User: A phenylalanine sits in a strand of the sporulation protein YqfC, from an unclassified Candidatus Arthromitus, and an antibody Fv is modelled against the surface around it.

Target, possibly one domain of the protein: MGKFIDDIKDVMVNKLDIPREIVKNSYKVIIDGDEFITIENHKGILKFQSDEIILRVDGGNFIIKGSKFVIVYISGKTIKLMGNIRGVNYDQL

Starting Fv: VH: QVQLVQSGAEVKKPGSSVKVSCKASGGSFRNYAISWVRQAPGQGLEWMGRIIPIYGIANYAQKFQGRVTITADKSTSTAYMELSSLRSEDTAVYYCARASFLSPDINFPADYWGQGTLVTVSS VL: DIQMTQSPSSVSASVGDRVTITCRASQGVDEWLAWYQQTPGKAPKLLIYAAYLRDSGVPSRFSGSGSGTDFTLTISSLQPEDFATYYCQQYYKLPLTFGPGTKVDIK

Modelled complex:
Amino acid sequence: MGKFIDDIKDVMVNKLDIPREIVKNSYKVIIDGDEFITIENHKGILKFQSDEIILRVDGGNFIIKGSKFVIVYISGKTIKLMGNIRGVNYDQL
Amino acid sequence: QVQLVQSGAEVKKPGSSVKVSCKASGGSFRNYAISWVRQAPGQGLEWMGRIIPIYGIANYAQKFQGRVTITADKSTSTAYMELSSLRSEDTAVYYCARASFLSPDINFPADYWGQGTLVTVSS
Amino acid sequence: DIQMTQSPSSVSASVGDRVTITCRASQGVDEWLAWYQQTPGKAPKLLIYAAYLRDSGVPSRFSGSGSGTDFTLTISSLQPEDFATYYCQQYYKLPLTFGPGTKVDIK
């Protein structure tokens, strides 16, 4: 699931003939099934609860809702979570 | 749903020690930070220290280093704060508070608070 | 340690008034700033975290802003239950220091 979403973004950028420096989508979200989610290039962890995680990303907040969330790892600007993913949302600032 | 219930008020003499308990219910305990914050009468909030129960690691504000010991019992979901060599200026309400924990270098605000425990230090 | 200050120390206001409280850190804390409300005789309650995010169940009349060293809490239309003392707290690094508080009293 996460790879599929990333592939769609890449195709849309290339088809629109947009210079890469104009596309401000600097973060990447990888969803593996409904159990794992990885966020690359986030700008901070705003909330971390077992049912809701909020990350600062470029241009807004990325919200992950579900249950039983635990950290798999944190490294630099990358966080990987495991849990029951119910939904994701992006709130533009 | 998460509830932090503290032990009752205490009256202590200068030079003695006090140990306040904080029992968590209705949520996970061991994977959180438990902080202790005090408030003298008519004064503001003062952070004393915290414990990460799953690791048993505690951190203290420099002001209290050497006088405060913060511990936790994971089997009973209870944290403890012991303050020694009590003085009259230690008269305060002592709160426990819960915050998320991810790693030692990432902090979160306190999302649930105990009811407070009044400790009075007088002769 | 990071010192926190607040202004004003107290304010008298009426129901329906707009109230603005400021908080300043002695060094940069990014957005790692929380606001707490404390009514007399009660424990503090988290209102705002990450400078601008409302905690669950907090009314929309409470809003936060700022980053770095300067932060603001605004109550857009004061209600009877909002007469309390408000504390900011940095959680950028240990020890997690609080501001001295701002008391909002009925006029």
């Amino acid at each position: 699931m996460g790879k599929f979403i990333d592939d769609i973004k890449d195709v849309m950028v290339n088809k629109l003939d947009i210079p890469r420096e104009i596309v401000k989508n600097s973060y990447k979200v990888i969803i593996d099934g409904d159990e794992f989610i990885t966020i690359e290039n986030h700008k901070g962890i705003l909330k971390f609860q077992s049912d809701e995680i909020i990350l600062r990303v470029d241009g807004g907040n990325f919200i992950i809702k579900g249950s039983k969330f635990v950290i798999v790892y944190i490294s630099g600007k990358t966080i990987k979570l495991m849990g029951n993913i119910r939904g994701v949302n992006y709130d533009q600032l | 749903q998460v509830q932090l219930v503290q032990s009752g008020a205490e009256v202590k003499k200068p030079g003695s020690s006090v140990k306040v308990s904080c029992k968590a219910s209705g949520g996970s305990f061991r994977n959180y930070a438990i902080s202790w914050v005090r408030q003298a009468p008519g004064q503001g909030l003062e952070w004393m220290g915290r414990i990460i129960p799953i690791y048993g690691i505690a951190n203290y504000a420099q002001k209290f280093q050497g006088r405060v010991t913060i511990t936790a019992d994971k089997s009973t979901s209870t944290a403890y704060m012991e303050l020694s060599s009590l003085r009259s200026e230690d008269t305060a309400v002592y709160y426990c508070a819960r915050a998320s924990f991810l790693s030692p270098d990432i902090n979160f605000p306190a999302d649930y608070w105990g009811q407070g425990t009044l400790v009075t230090v007088s002769s | 340690d990071i010192q926190m200050t607040q202004s004003p120390s107290s304010v008298s206001a009426s129901v329906g008034d707009r109230v603005t409280i400021t908080c300043r850190a002695s060094q940069g804390v990014d957005e790692w700033l929380a606001w707490y409300q404390q009514t007399p005789g009660k424990a503090p309650k988290l209102l705002i975290y990450a400078a601008y995010l409302r905690d669950s169940g907090v009314p929309s009349r409470f809003s936060g802003s700022g980053s770095g060293t300067d932060f603001t809490l605004t109550i857009s239309s004061l209600q009877p239950e909002d007469f309390a003392t408000y504390y900011c707290q940095q959680y950028y690094k240990l020890p997690l220091t609080f501001g001295p508080g701002t008391k909002v009293d009925i006029k």

How does the Fv meet this site?

Model: These structures and outcomes all come from computation, with nothing measured by experiment. H: and L: mark the heavy and light chains, each numbered sequentially, and target residues have no prefix. CDR-H3 lies against I45, K47, F48, Q49, I71 and I74, while the light chain meets L46, K47, R56, N61 and L93. Each trial is compared with the parent sequence, the best design up to then.

User: Would H:F108H hurt how the Fv sticks to the target?

Model: Yes, it's predicted to hurt. H:F108, in CDR-H3, rests against I45, K47 and F48, and with histidine the Fv has no reliable placement. A smaller, more polar ring probably suits this largely nonpolar patch less well.

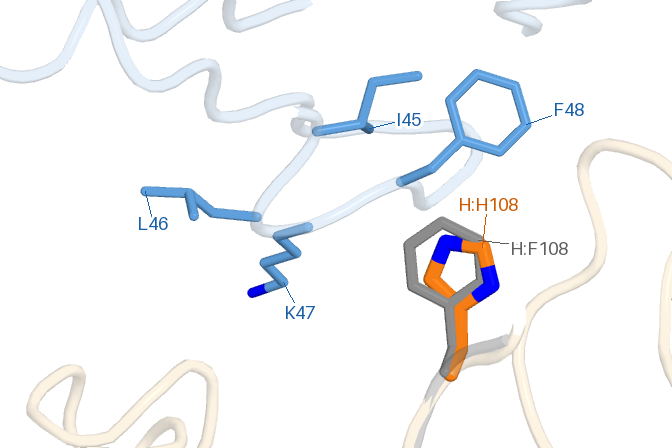
H:F108H overlaid on the parent pose near target I45, K47 and F48, with the old side chain gray, the new one orange and target residues blue. Throughout, dashed lines are the polar contacts of just the one model drawn; the text follows the consensus of the predictions, so the two can differ.

User: True or false: L:E31Y strengthens binding.

Model: True, predicted binding improves. This CDR-L1 glutamate forms a salt bridge with R56. Tyrosine both hydrogen-bonds to the arginine and lies against it, and L:Y52 gains packing on N61. The added contact may outweigh the lost charge pair. L:Y31 enters the parent sequence.

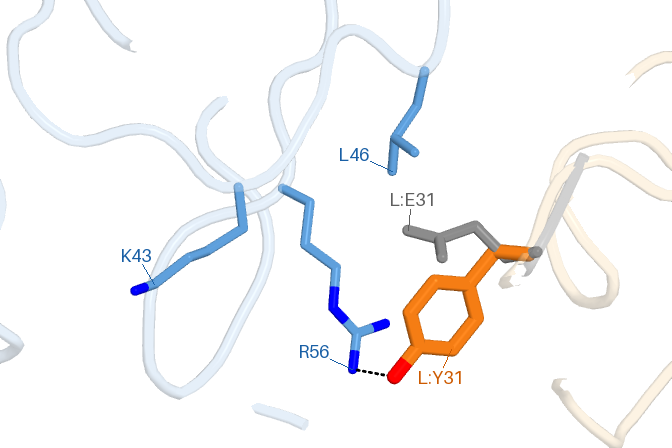
L:E31Y with target K43, L46 and R56.

User: Would H:F108I likely compromise the Fv's hold?

Model: Yes, severely, by prediction. No dependable pose emerges. Isoleucine is hydrophobic but branched, and presumably cannot cover I45, K47 and F48 as a flat ring does.

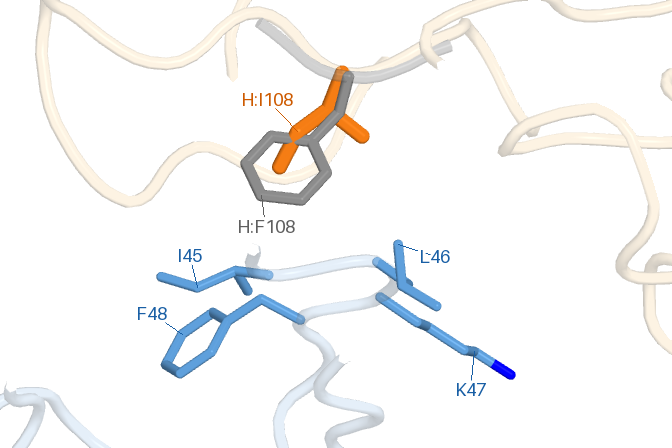
H:F108I superimposed on the parent pose beside target I45, K47 and F48.

User: If H:F108G were adopted, would it be worth keeping?

Model: No, computed binding declines sharply, and the docking becomes uncertain. Glycine removes the side chain that meets the patch and may also loosen the loop.

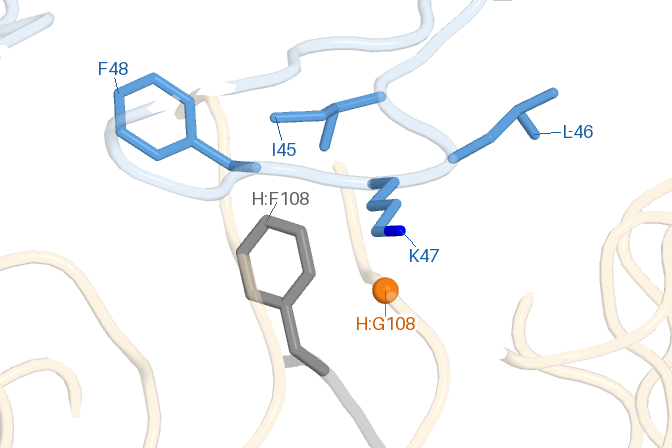
H:F108G near target I45, K47 and F48.

User: After H:S100L with L:Y31L, does the Fv attach better?

Model: No, it is expected to attach far less well, with no settled pose. In CDR-H3, H:S100 hydrogen-bonds to Q49 and the backbone of F48, while L:Y31 bonds to R56. Leucine side chains can make none of these bonds, though the blame cannot be divided between the changes.

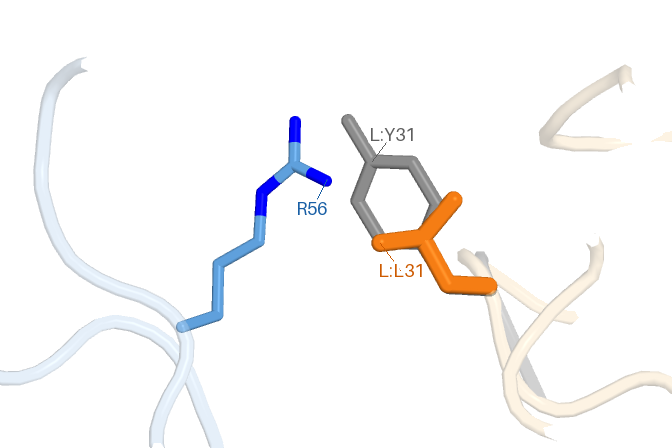
L:Y31L overlaid on the parent pose beside target R56.

User: Would H:D111L with L:A50V hurt binding?

Model: Yes, the prediction is much worse, leaving the Fv's position unresolved. Leucine cannot keep the hydrogen bond from H:D111, in CDR-H3, to Q49. Valine adds bulk where L:A50, in CDR-L2, touches L46. Either could be responsible.

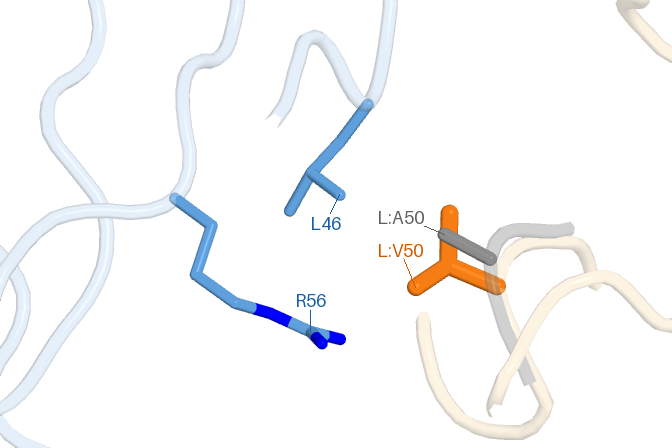
L:A50V with target L46 and R56.

User: True or false: L:L53F strengthens binding.

Model: False; modelled binding gets much weaker. This CDR-L2 leucine sits against L46, and with phenylalanine no trustworthy complex forms. The rigid ring may not fit the space.

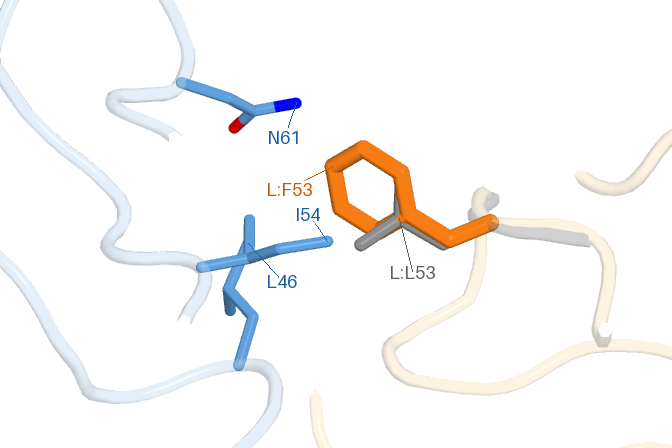
L:L53F placed on the parent pose among target L46, I54 and N61.

User: Would H:R98Y with H:F108M compromise the hold?

Model: Yes, a large loss is predicted, without a clear binding position. H:R98, in CDR-H3, starts out hydrogen-bonded to Q49 but only grazes it in the current parent sequence. Losing the H:F108 ring on I45, K47 and F48 is a plausible cause, given the earlier trials, but the tyrosine could contribute too.

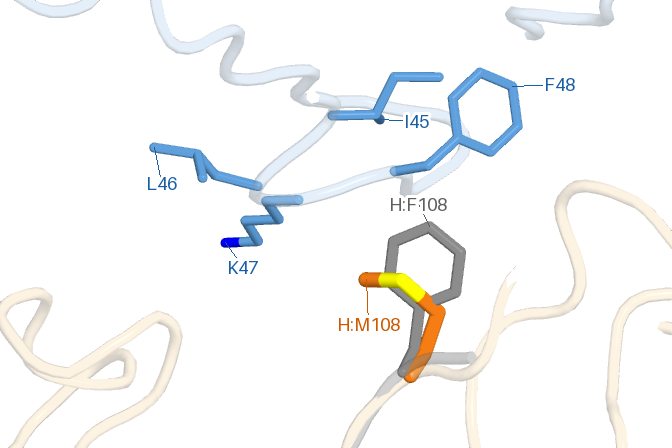
H:F108M superimposed on the parent pose near target I45, K47 and F48.

User: Would L:L53I be worth keeping?

Model: No, predicted binding falls steeply, and the pose is unreliable. Isoleucine matches leucine in size but branches nearer the backbone, which suggests that the contact with L46 depends on shape as well as hydrophobicity.

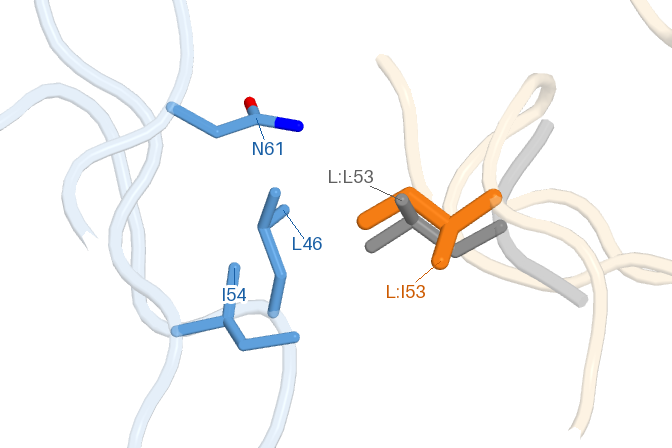
L:L53I with target L46, I54 and N61.

User: After H:S100F with L:L53M, does the Fv attach better?

Model: No, it attaches less well in the model. Flexible L:M53 keeps L46 and reaches I54. H:F100 leans on F48 but gives up the serine's hydrogen bonds. Meanwhile H:F108 loses K47 and F48, and H:D111 loses Q49. The new ring may displace CDR-H3, although neither change is tested alone.

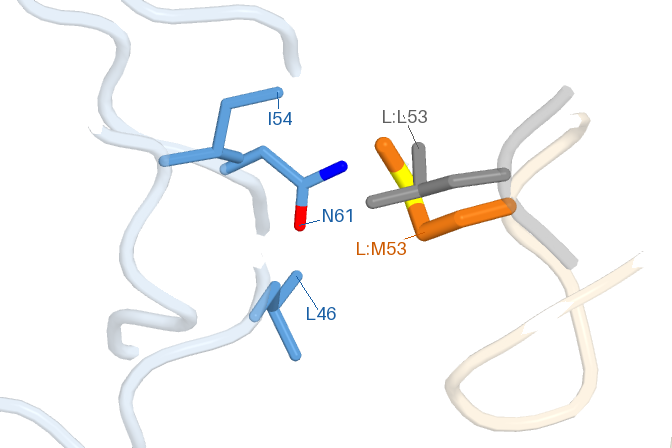
L:L53M among target L46, I54 and N61.

User: Would H:S100G hurt binding?

Model: Yes, it's predicted to hurt badly, and no convincing pose remains. This trial isolates the serine, and suggests that its bonds to Q49 and the F48 backbone help position the loop. Glycine's flexibility may add to the cost.

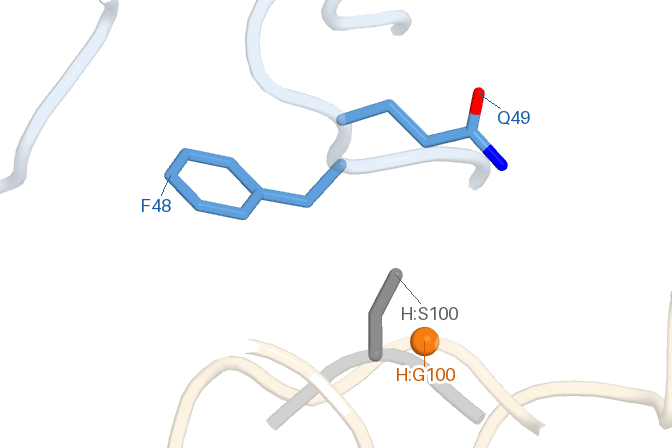
H:S100G beside target F48 and Q49.

User: True or false: H:D111G strengthens binding.

Model: False; computed binding gets weaker. The aspartate hydrogen-bonds to Q49, whereas glycine makes no lasting contact with the target. The glutamine's amide seems to benefit from this polar partner.

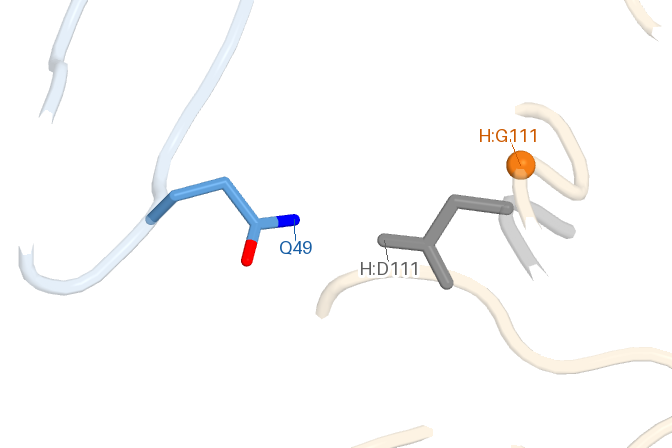
H:D111G near target Q49.

User: Would H:L102V compromise the hold?

Model: Unlikely; the hold is predicted to tighten. This CDR-H3 leucine touches I45, F48, I71 and I74, while valine keeps only F48 and I71. The contacts don't explain the gain, though a shorter side chain might let the loop sit more comfortably. H:V102 joins the parent sequence.

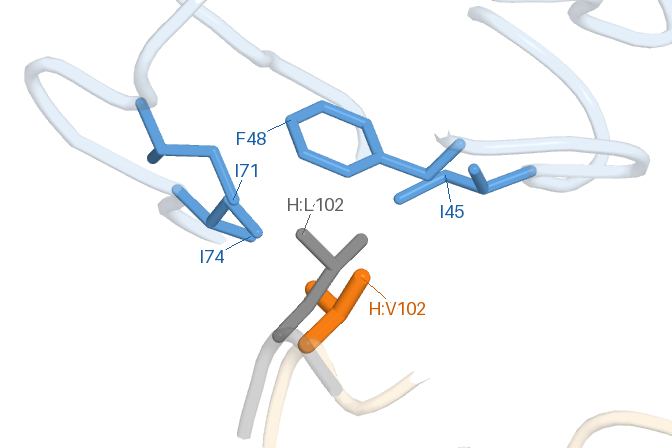
H:L102V with target I45, F48, I71 and I74.

User: Would L:Y31E be worth keeping?

Model: Not especially; predicted binding barely changes. In this parent sequence the tyrosine bonds to the K43 backbone and lies against L46 and R56. Glutamate restores the R56 salt bridge, while L:W32 loses G44 and I45 and L:Y52 loses its packing on N61. Tyrosine's earlier advantage apparently depends on its surroundings. The parent sequence keeps L:Y31.

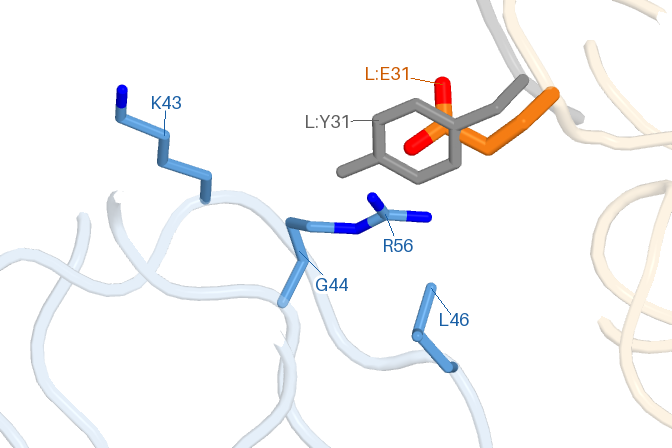
L:Y31E with target K43, G44, L46 and R56.

User: After L:Y31V with L:Y49F, does the Fv attach better?

Model: Yes, it is predicted to attach better. Valine still touches R56 but lets go of K43 and L46. The framework residue L:F49 covers L46 and K47 as tyrosine does, so the hydroxyl appears dispensable. L:D30 gains a salt bridge with R56, while L:Y52 loses its hydrogen bond to that arginine. The new charge pair may help, but neither change can be credited alone. Both are carried forward.

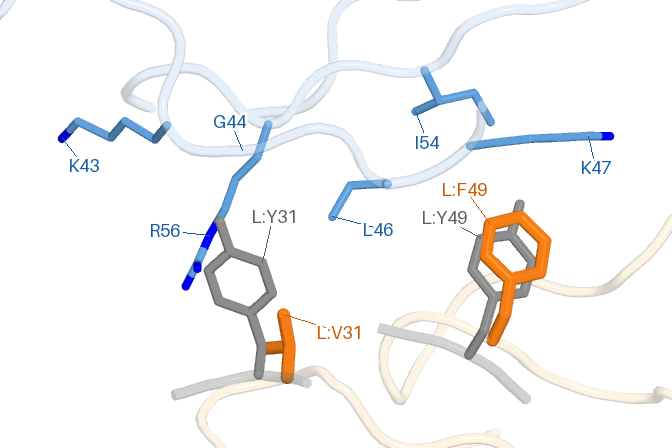
L:Y31V and L:Y49F with target K43, L46, K47 and R56.

User: Would H:F108E hurt binding?

Model: Yes, the expected loss is large, with no well-defined pose. Glutamate might in principle pair with K47, but it replaces the ring with a charge beside I45 and F48, where burial is probably costly.

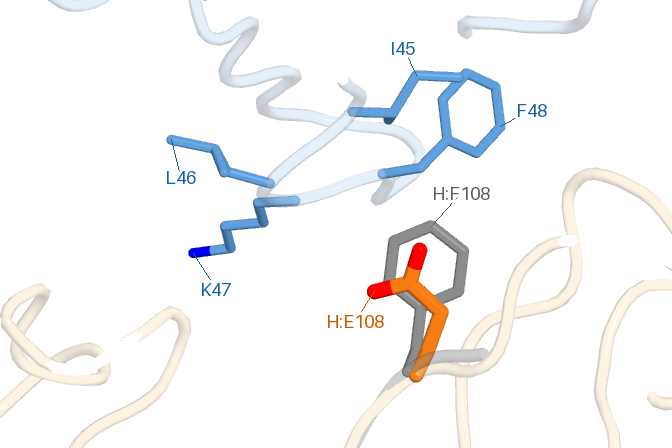
H:F108E overlaid on the parent pose near target I45, K47 and F48.

User: True or false: L:V29I with L:Y52D strengthens binding.

Model: False; predicted binding is essentially unchanged. Neither valine nor isoleucine at this CDR-L1 position consistently touches the target. In CDR-L2, aspartate gives up the tyrosine's hydrogen bond to N61 and its contact with L93. Those contacts may matter little, unless the isoleucine compensates. Neither change is kept.

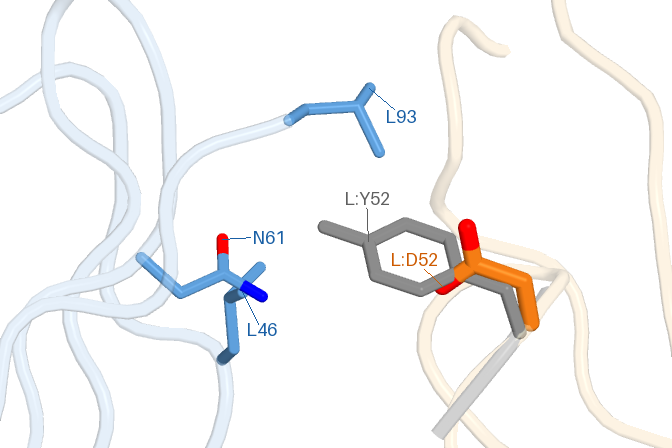
L:Y52D near target L46, N61 and L93.

User: Which design comes out best overall?

Model: The one carrying H:L102V, L:E31V and L:Y49F relative to the start. It is predicted to bind far better than the starting Fv, with moderate confidence in the modelled interface.

Final Fv: VH: QVQLVQSGAEVKKPGSSVKVSCKASGGSFRNYAISWVRQAPGQGLEWMGRIIPIYGIANYAQKFQGRVTITADKSTSTAYMELSSLRSEDTAVYYCARASFVSPDINFPADYWGQGTLVTVSS VL: DIQMTQSPSSVSASVGDRVTITCRASQGVDVWLAWYQQTPGKAPKLLIFAAYLRDSGVPSRFSGSGSGTDFTLTISSLQPEDFATYYCQQYYKLPLTFGPGTKVDIK

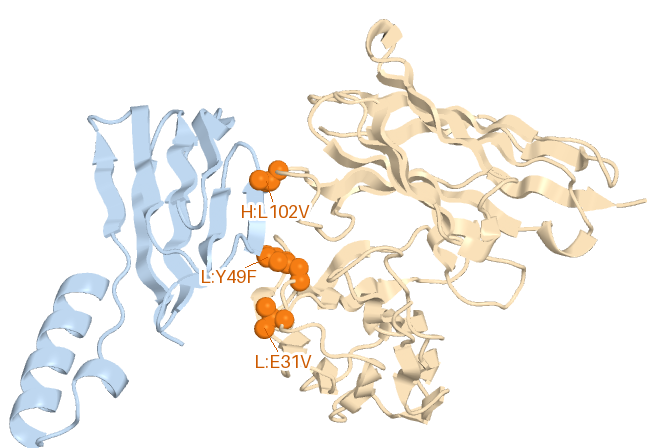
The whole final complex, with the target pale blue, the Fv pale orange and side chains that differ from the start as orange spheres.

User: What does this target want from a binder?

Model: The predictions favor nonpolar cover for the stretch from I45 to F48, with polar partners at Q49. That means phenylalanine at H:108 against I45, K47 and F48, and a compact valine at H:102 against F48, I71 and I74. The small hydroxyl side chain of H:S100 serves Q49 and the F48 backbone, supported by H:D111 at Q49.

On the light chain, they favor leucine at L:53 against L46 and I54, with L:W32, L:A50 and an aromatic ring at L:49 also meeting L46. R56 accepts several arrangements, the best pairing a salt bridge from L:D30 with packing from L:V31. The contacts of L:Y52 with N61 and L93 appear less essential.

The predictions argue against replacing the H:F108 ring, stripping the side chains from H:S100 or H:D111, and putting an aromatic or beta-branched residue at L:53. Bulky residues at H:100 also look unfavorable, though they appear only alongside other changes.